The target is the sulfur carrier protein ThiS from Myxococcia.

Target sequence: MAITLNGLPHSLARGTSVAQLLVELQTPDFGAAVELNCTVVRKKDHAATELVAGDVVEIVHFVGGG

Starting antibody Fv, numbered sequentially along its heavy (H:) and light (L:) chains: VH: EVQLVESGGGLVQPGGSLRLSCAASGFNIRYFAMHWVRQAPGKGLEWVAAIIAKMGSTYYADSVKGRFTISADTSKNTAYLQMNSLRAEDTAVYYCSREGFSPSSIVWGQGTLVTVSS VL: DIQMTQSPSSLSASVGDRVTITCRASQDISNYLAWYQQKPGKAPKLLIYSADKLQSGVPSRFSGSRSGTDFTLTISSLQPEDFATYYCQQLKSLPLTFGQGTKVEIK

Predicted starting complex, target first:
Amino acid sequence: MAITLNGLPHSLARGTSVAQLLVELQTPDFGAAVELNCTVVRKKDHAATELVAGDVVEIVHFVGGG
Amino acid sequence: EVQLVESGGGLVQPGGSLRLSCAASGFNIRYFAMHWVRQAPGKGLEWVAAIIAKMGSTYYADSVKGRFTISADTSKNTAYLQMNSLRAEDTAVYYCSREGFSPSSIVWGQGTLVTVSS
Amino acid sequence: DIQMTQSPSSLSASVGDRVTITCRASQDISNYLAWYQQKPGKAPKLLIYSADKLQSGVPSRFSGSRSGTDFTLTISSLQPEDFATYYCQQLKSLPLTFGQGTKVEIK
């Protein structure tokens, strides 16, 4: 299935969660903010939030720390 | 291919100004932290400034605050460093870099030389 | 600000030698540490990220380790292409700071 990730097309397996996407990208979950369709997805919801075709995902890495 | 190409370096007199450009391809700079890092001849690496265009956030090293301005034009996919009131100690190769989704995806440009000399 | 104290400043070694370079952070940085290699006239090249993880395409003779705020880069058997300057960088907080560098020279 195809999503938009930071403004570019990105292919995922069907049923991929936000948590699984972060693993795929090697993104530390404590160092990134995730927006799904312009709504923040909190860390506690990453595993339970499944992506679907056409979703717009924006991941912003926080500069300078935690 | 993720790529960063710096330009705009050159020779400038003390007190002068120069604008560096960092043209990005293969990604959208709006979503990534963009950095400038410099290296004086024969010296180590010094972080200079950062911008996160999506959040409108800018950050500066104390040594350049008030003199340098980092900016981004997302329509041109380009970051800039406006350097004013230049001093001899600002002489360095200036690198642009991007923080990626993870530390393993950091990207550096080739650098552009700024020489501040009478 | 977090200071990174890198040692030694330089060392001389022969091909095949085991080389160890250390960085100490002035405060806790967790695993937010990178190691770079730099050759004259080139941009830094990432070797190790997250203190102990090898970057793709980097030879396995390079390794990193962490003990508290002490970080180590090890080259298990030095090769001719490894003569360069090495830097650590903390990525925990701004300002991002680097060690002063370690020049590895041929003996």
């Amino acid at each position: 299935m195809a999503i938009t990730l930071n403004g570019l097309p990105h292919s995922l397996a069907r049923g991929t969660s936000v948590a699984q996407l972060l693993v795929e990208l090697q993104t530390p979950d404590f160092g990134a903010a995730v927006e799904l369709n312009c709504t923040v997805v909190r860390k506690k919801d990453h595993a339970a939030t499944e992506l679907v075709a056409g979703d717009v995902v924006e991941i912003v890495h926080f500069v300078g720390g935690g | 291919e993720v790529q960063l190409v710096e330009s705009g370096g050159g020779l400038v007199q003390p007190g002068g100004s120069l604008r560096l450009s960092c043209a990005a391809s293969g990604f959208n700079i709006r979503y990534f932290a963009m950095h400038w890092v410099r290296q004086a001849p024969g010296k180590g690496l010094e972080w200079v400034a950062a911008i996160i265009a999506k959040m409108g956030s800018t950050y500066y090293a104390d040594s350049v605050k008030g003199r340098f301005t980092i900016s981004a034009d997302t329509s041109k996919n380009t970051a800039y460093l406006q350097m004013n009131s230049l001093r001899a100690e600002d002489t360095a190769v200036y690198y642009c870099s991007r923080e990626g989704f993870s530390p393993s995806s950091i990207v550096w440009g080739q650098g552009t030389l700024v020489t501040v000399s009478s | 600000d977090i200071q990174m104290t890198q040692s030694p400043s330089s060392l001389s070694a022969s091909v095949g030698d085991r080389v160890t370079i250390t960085c100490r952070a002035s405060q806790d940085i967790s695993n937010y540490l990178a190691w770079y290699q730099q050759k004259p006239g080139k941009a830094p090249k990432l070797l190790i990220y997250s203190a102990d993880k090898l970057q793709s395409g980097v030879p396995s003779r390079f390794s990193g380790s962490r003990s508290g705020t002490d970080f180590t880069l090890t080259i298990s058997s030095l090769q001719p292409e490894d003569f360069a300057t090495y830097y650590c960088q903390q990525l925990k907080s701004l300002p991002l700071t680097f060690g002063q560098g370690t020049k590895v020279e041929i003996k």

All structures here are computer models, and every effect on binding was predicted from them rather than measured.

In the first round, H:F101D, in CDR-H3, was predicted to bind more weakly than the starting design. Neither version settled into a reliable pose, so the loss could not be traced to particular contacts. The phenylalanine stayed.

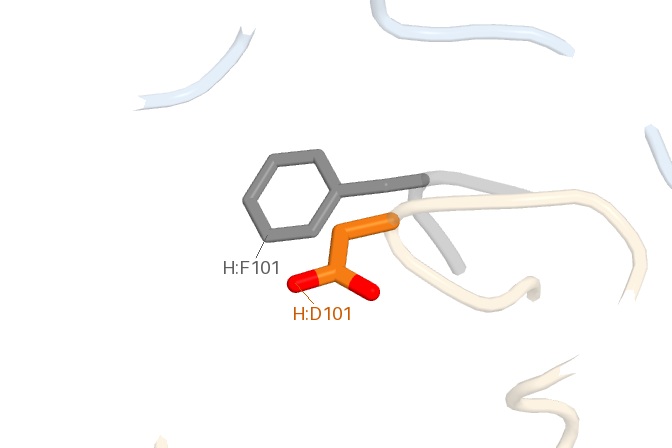
H:F101D, with the old binder laid onto the new pose and no target residue near enough to draw; in close-ups, old side chains are gray, new ones orange and target residues blue. Only one of the repeated predictions is pictured each time, with dashes for its possible hydrogen bonds; a bond that most other predictions lack is treated as absent in the text.

The second round tried H:F101A, and predicted binding was again weaker. This also removed the aromatic ring, without adding a charge, but the pose remained too uncertain to interpret. The starting sequence was still the working design.

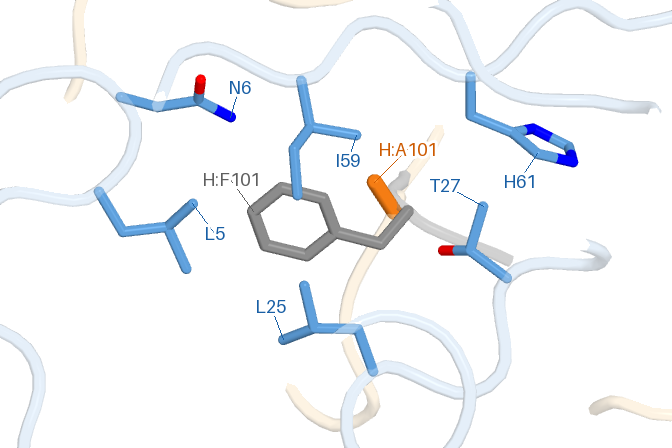
H:F101A with target residues L5, N6, L25, T27, I59 and H61.

With H:F101Y, the antibody was predicted to bind much more tightly. A well-defined pose emerged, in which the tyrosine lay against the target's L5, N6 and L25, hydrogen-bonded to N6 and made a backbone hydrogen bond with T27. Tyrosine keeps the ring and adds a hydroxyl, which plausibly suits a patch that mixes leucines with a polar amide. This became the working design.

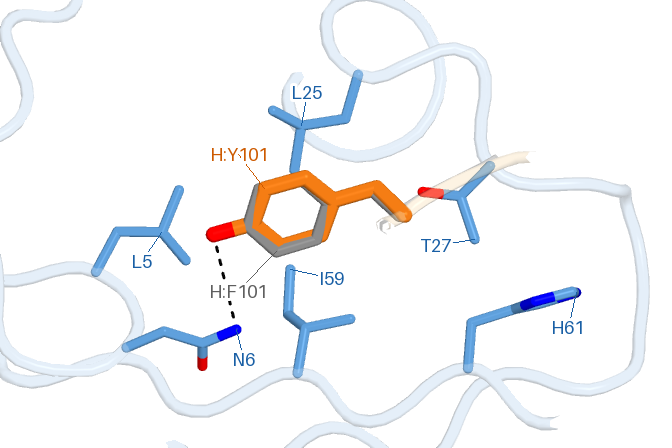
H:F101Y with target residues L5, N6, L25, T27, I59 and H61.

Round four combined H:Y59W/H:G100T/H:Y101S and was predicted to bind much more weakly. Beforehand, H:Y59 in CDR-H2 had rested on the target's F62, H:G100 had made no consistent contact, and H:Y101 had covered L5, N6 and L25. Afterwards there was no dependable pose. Losing the ring at H:101 was a likely contributor, though the three changes could not be separated. All were dropped.

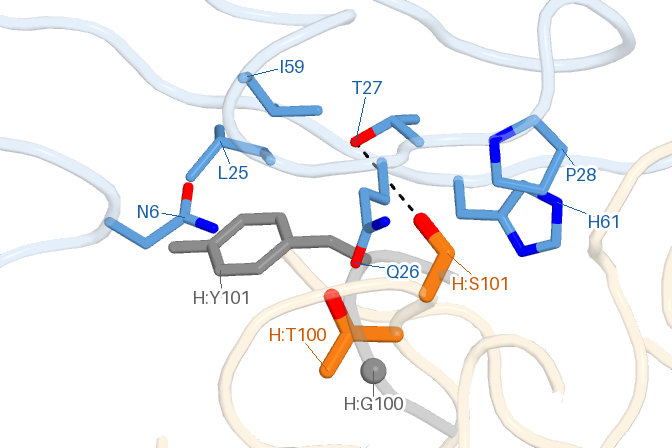
H:Y101S and H:G100T with target residues including N6, L25, Q26, T27 and P28.

Next came H:E99T, which also gave much weaker predicted binding. The CDR-H3 glutamate had packed against the target's V63, and with threonine the pose became uncertain. A shorter, branched side chain may have failed to reach V63 or to support the loop, so the glutamate was kept.

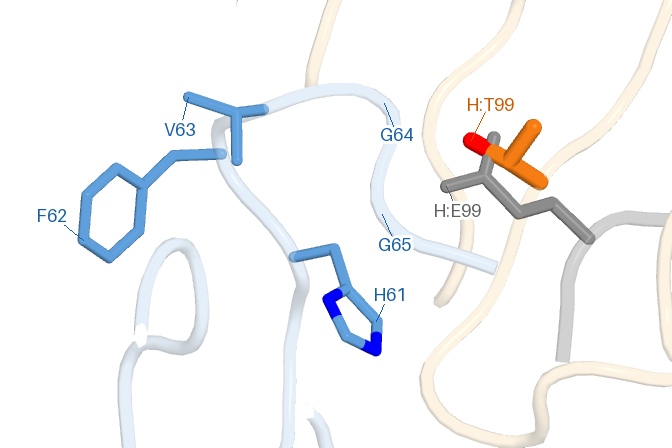
H:E99T with target residues H61, F62, V63, G64 and G65.

H:S102N, in round six, was predicted to bind more tightly. Serine had simply rested against the target's Q26, whereas asparagine hydrogen-bonded to its backbone, perhaps because the amide reaches further. Elsewhere, H:M55 gained contact with V60, H:P103 with H61, and L:Y49 with Q26. The H:Y59 contact with F62 disappeared, as did the hydrogen bonds from H:Y101 to N6 and from L:K92 to G64. The tyrosine's bond to N6 therefore seemed dispensable. Asparagine joined the working design.

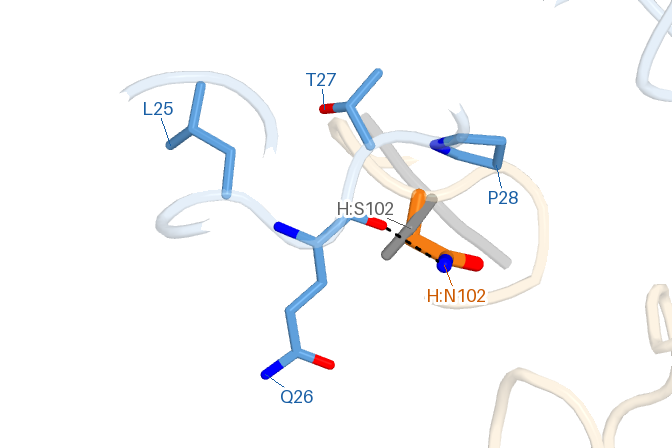
H:S102N with target residues L25, Q26, T27 and P28.

Round seven moved to CDR-L1 with L:Y32I, and the model predicted tighter binding. Tyrosine had packed against the target's P28 and F30, while isoleucine only grazed F30. The contacts did not explain the gain, although a smaller hydrophobic side chain might fit more easily beside this target loop. The change was carried forward.

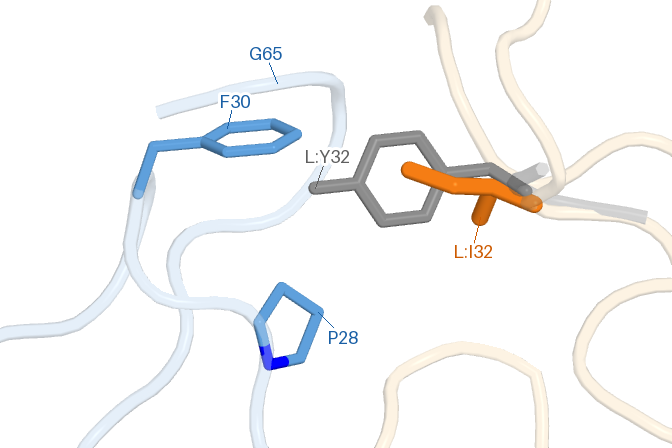
L:Y32I with target residues P28, F30 and G65.

The H:P103I variant was predicted to bind much more weakly. Proline had sat against the target's P28 and H61, but isoleucine left both and just brushed V63. H:F32 lost N6, and H:H35 and H:I52 lost V63. New contacts, including H:Y59 with F62 and L:L91 with V63, did not compensate. Proline restricts backbone motion, so these scattered shifts suggested that it had helped hold CDR-H3 in shape. It was retained.

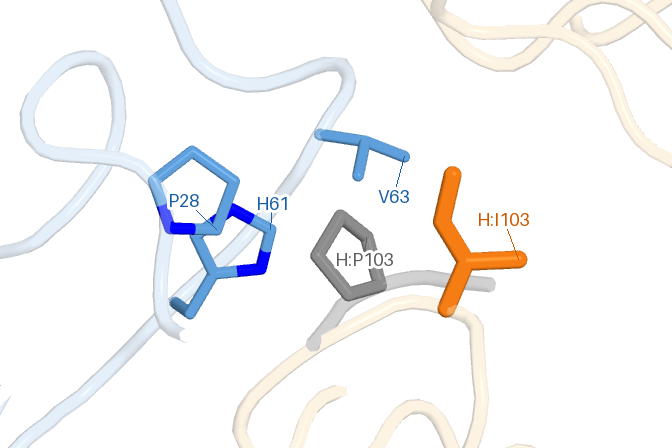
H:P103I with target residues P28, H61 and V63.

Round nine introduced H:Y31F/L:K92Y/L:S93K, which together were predicted to bind more tightly. In CDR-H1, phenylalanine kept the packing on the target's N6 and E58 but gave up tyrosine's hydrogen bond to E58. In CDR-L3, L:K92 had made a backbone-to-backbone hydrogen bond with G65. Its tyrosine replacement made one with G66 instead, and also packed against F30 and G66. Position L:93 only skimmed G64 before and after, while H:I52 gained contact with V60.

The new aromatic contact with F30 was an appealing explanation, but no change was tested alone. All three entered the working design.

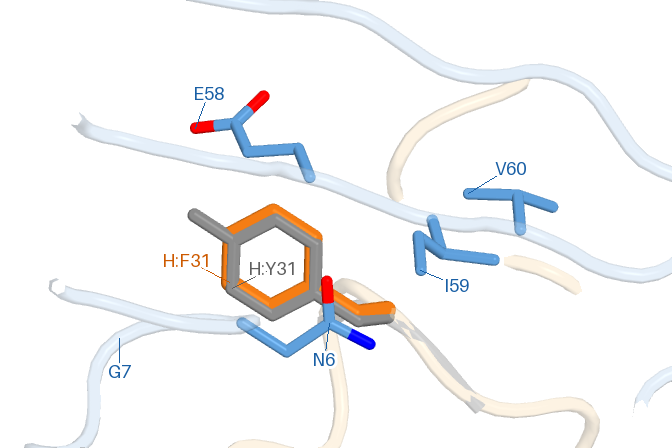
H:Y31F with target residues N6, G7, E58, I59 and V60.

For H:P103K/L:S30N/L:Y92D, predicted binding was much weaker. Lysine kept proline's contacts with the target's P28 and H61 and added a hydrogen bond to the F62 backbone, and L:N30 pressed more closely on F30 than serine had. Aspartate at L:92, however, lost the G66 bond and made only glancing contact with F30, G64 and G65.

H:Y101 also shifted, bonding to N6 and H61 and touching I59, while its T27 bond and the H:N102 bond to Q26 were lost. Either the missing proline or a charge in place of the L:92 ring could have been costly. The set was discarded.

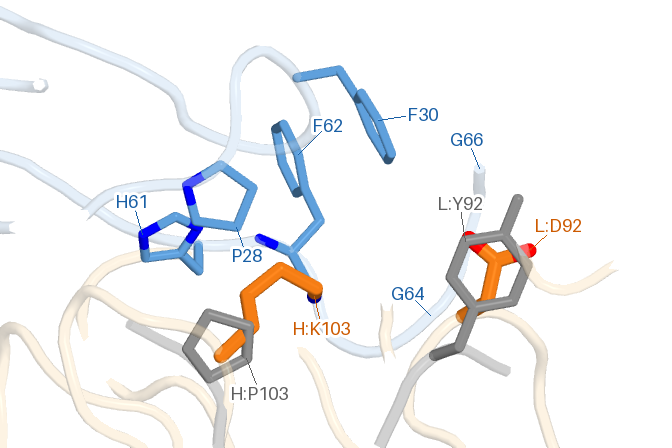
H:P103K and L:Y92D with target residues P28, F30, H61, F62, G64 and G66.

In round eleven, L:S30M was predicted to bind more weakly. Serine had hardly reached the target's F30, whereas methionine packed against it. That pairing looked chemically reasonable, and the contacts offered no explanation for the loss. Serine remained.

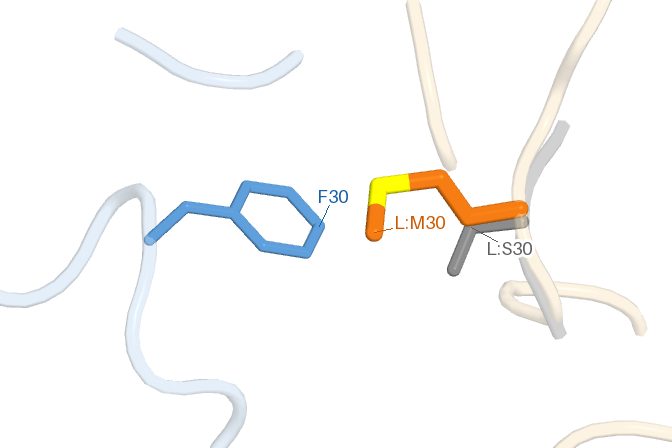
L:S30M with target residue F30.

The following round, H:F32L/H:P103I/L:S30R, brought much weaker predicted binding. Leucine at H:32 kept only a faint contact with the target's N6, and isoleucine at H:103 lost P28 and H61 without finding a stable partner. Arginine at L:30 traded serine's light touch on F30 for a salt bridge with D29. H:A50 and H:I52 lost V63, though H:E99 and L:L96 picked it up, and H:I52 also lost V60. H:P103I had already been damaging alone and could account for much of the result. None of these changes was kept.

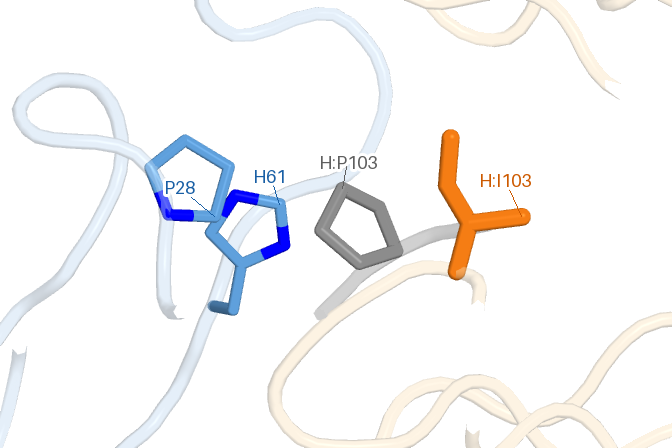
H:P103I with target residues P28 and H61.

H:F31W/H:A50V/L:K93D was predicted to bind much more weakly than the working design. The original residues had packed on the target's N6 and E58 (H:F31), packed on V63 (H:A50) and grazed G64 (L:K93). The variant had no trustworthy pose. Two larger side chains may have crowded the interface, or the charge reversal may have interfered, but the cause was unresolved and the set was dropped.

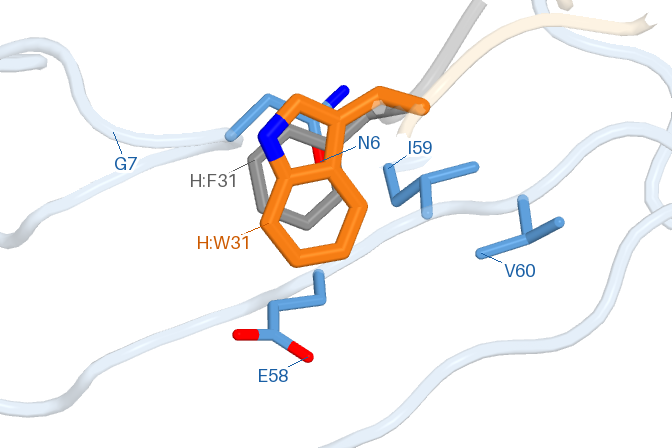
H:F31W with target residues N6, G7, E58, I59 and V60.

Round fourteen tested H:Y101L, and predicted binding became much weaker. Leucine preserved the backbone hydrogen bond with the target's T27 but touched I59 in place of L5, N6 and L25. H:F32, H:A50 and H:I52 also lost contacts with N6, V63 and V60, respectively. Since phenylalanine had fared poorly here too, the site appeared to favor tyrosine's particular shape and polar tip over hydrophobicity alone. Tyrosine stayed.

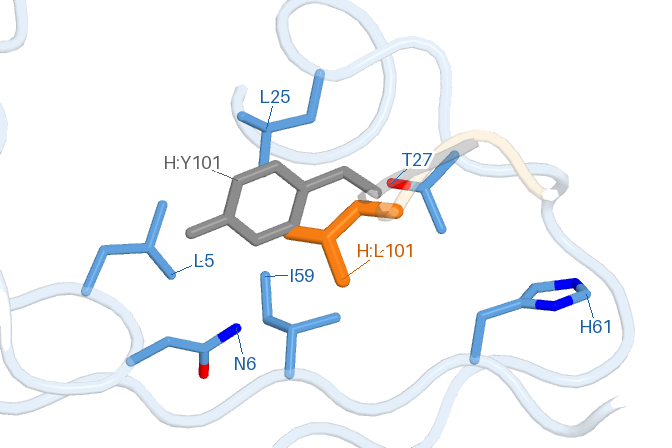
H:Y101L with target residues L5, N6, L25, T27, I59 and H61.

With H:P103Y, the design was predicted to bind much more weakly. Tyrosine retained the target's P28 and H61, reached F30 and hydrogen-bonded to the F62 backbone. Yet H:Y101 lost its packing on N6, H:N102 lost its bond to Q26, and L:K53 lost contact with Q26. Extra local contacts apparently came at the neighbors' expense, again consistent with a role for proline in positioning the loop. The change was not adopted.

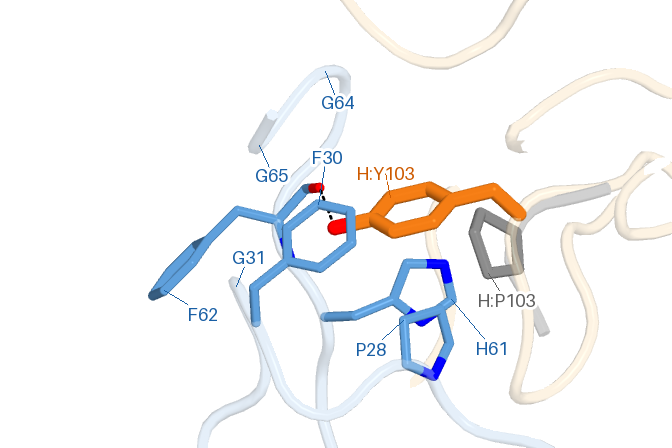
H:P103Y with target residues including P28, F30, H61, F62 and G65.

The best design overall was the one from round nine, carrying H:Y31F/H:F101Y/H:S102N/L:Y32I/L:K92Y/L:S93K. It had a confidently modelled interface and was predicted to bind much more tightly than the start.

Final sequence: VH: EVQLVESGGGLVQPGGSLRLSCAASGFNIRFFAMHWVRQAPGKGLEWVAAIIAKMGSTYYADSVKGRFTISADTSKNTAYLQMNSLRAEDTAVYYCSREGYNPSSIVWGQGTLVTVSS VL: DIQMTQSPSSLSASVGDRVTITCRASQDISNILAWYQQKPGKAPKLLIYSADKLQSGVPSRFSGSRSGTDFTLTISSLQPEDFATYYCQQLYKLPLTFGQGTKVEIK

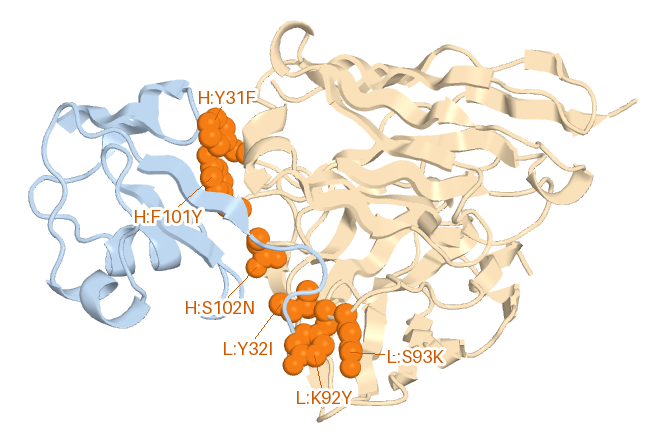
The final complex, with the target pale blue, the binder pale orange and side chains that differ from the start shown as orange spheres.

The predictions favored a CDR-H3 with tyrosine at H:101 against the target's L5, N6 and L25, asparagine at H:102 bonding to the Q26 backbone, and compact, rigid proline at H:103 against P28 and H61. They also favored keeping glutamate at H:99. Around the target's F30, the preferred design placed isoleucine at L:32, tyrosine at L:92 and a small serine at L:30, although L:Y92 was only tested alongside other changes.

The rest of the modelled interface was not probed one position at a time. H:F31 and H:F32 laid rings against the target's N6, and H:K54 formed salt bridges with E35 and E58. H:H35, H:A50, H:I52, H:M55, H:Y59 and L:L94 covered the hydrophobic V60, F62 and V63, while L:Y49 and L:K53 met Q26.

The predictions argued against replacing H:Y101 or H:P103, putting threonine at H:99, or enlarging L:30. An added contact was not enough to make a change favorable, especially when neighboring residues lost theirs.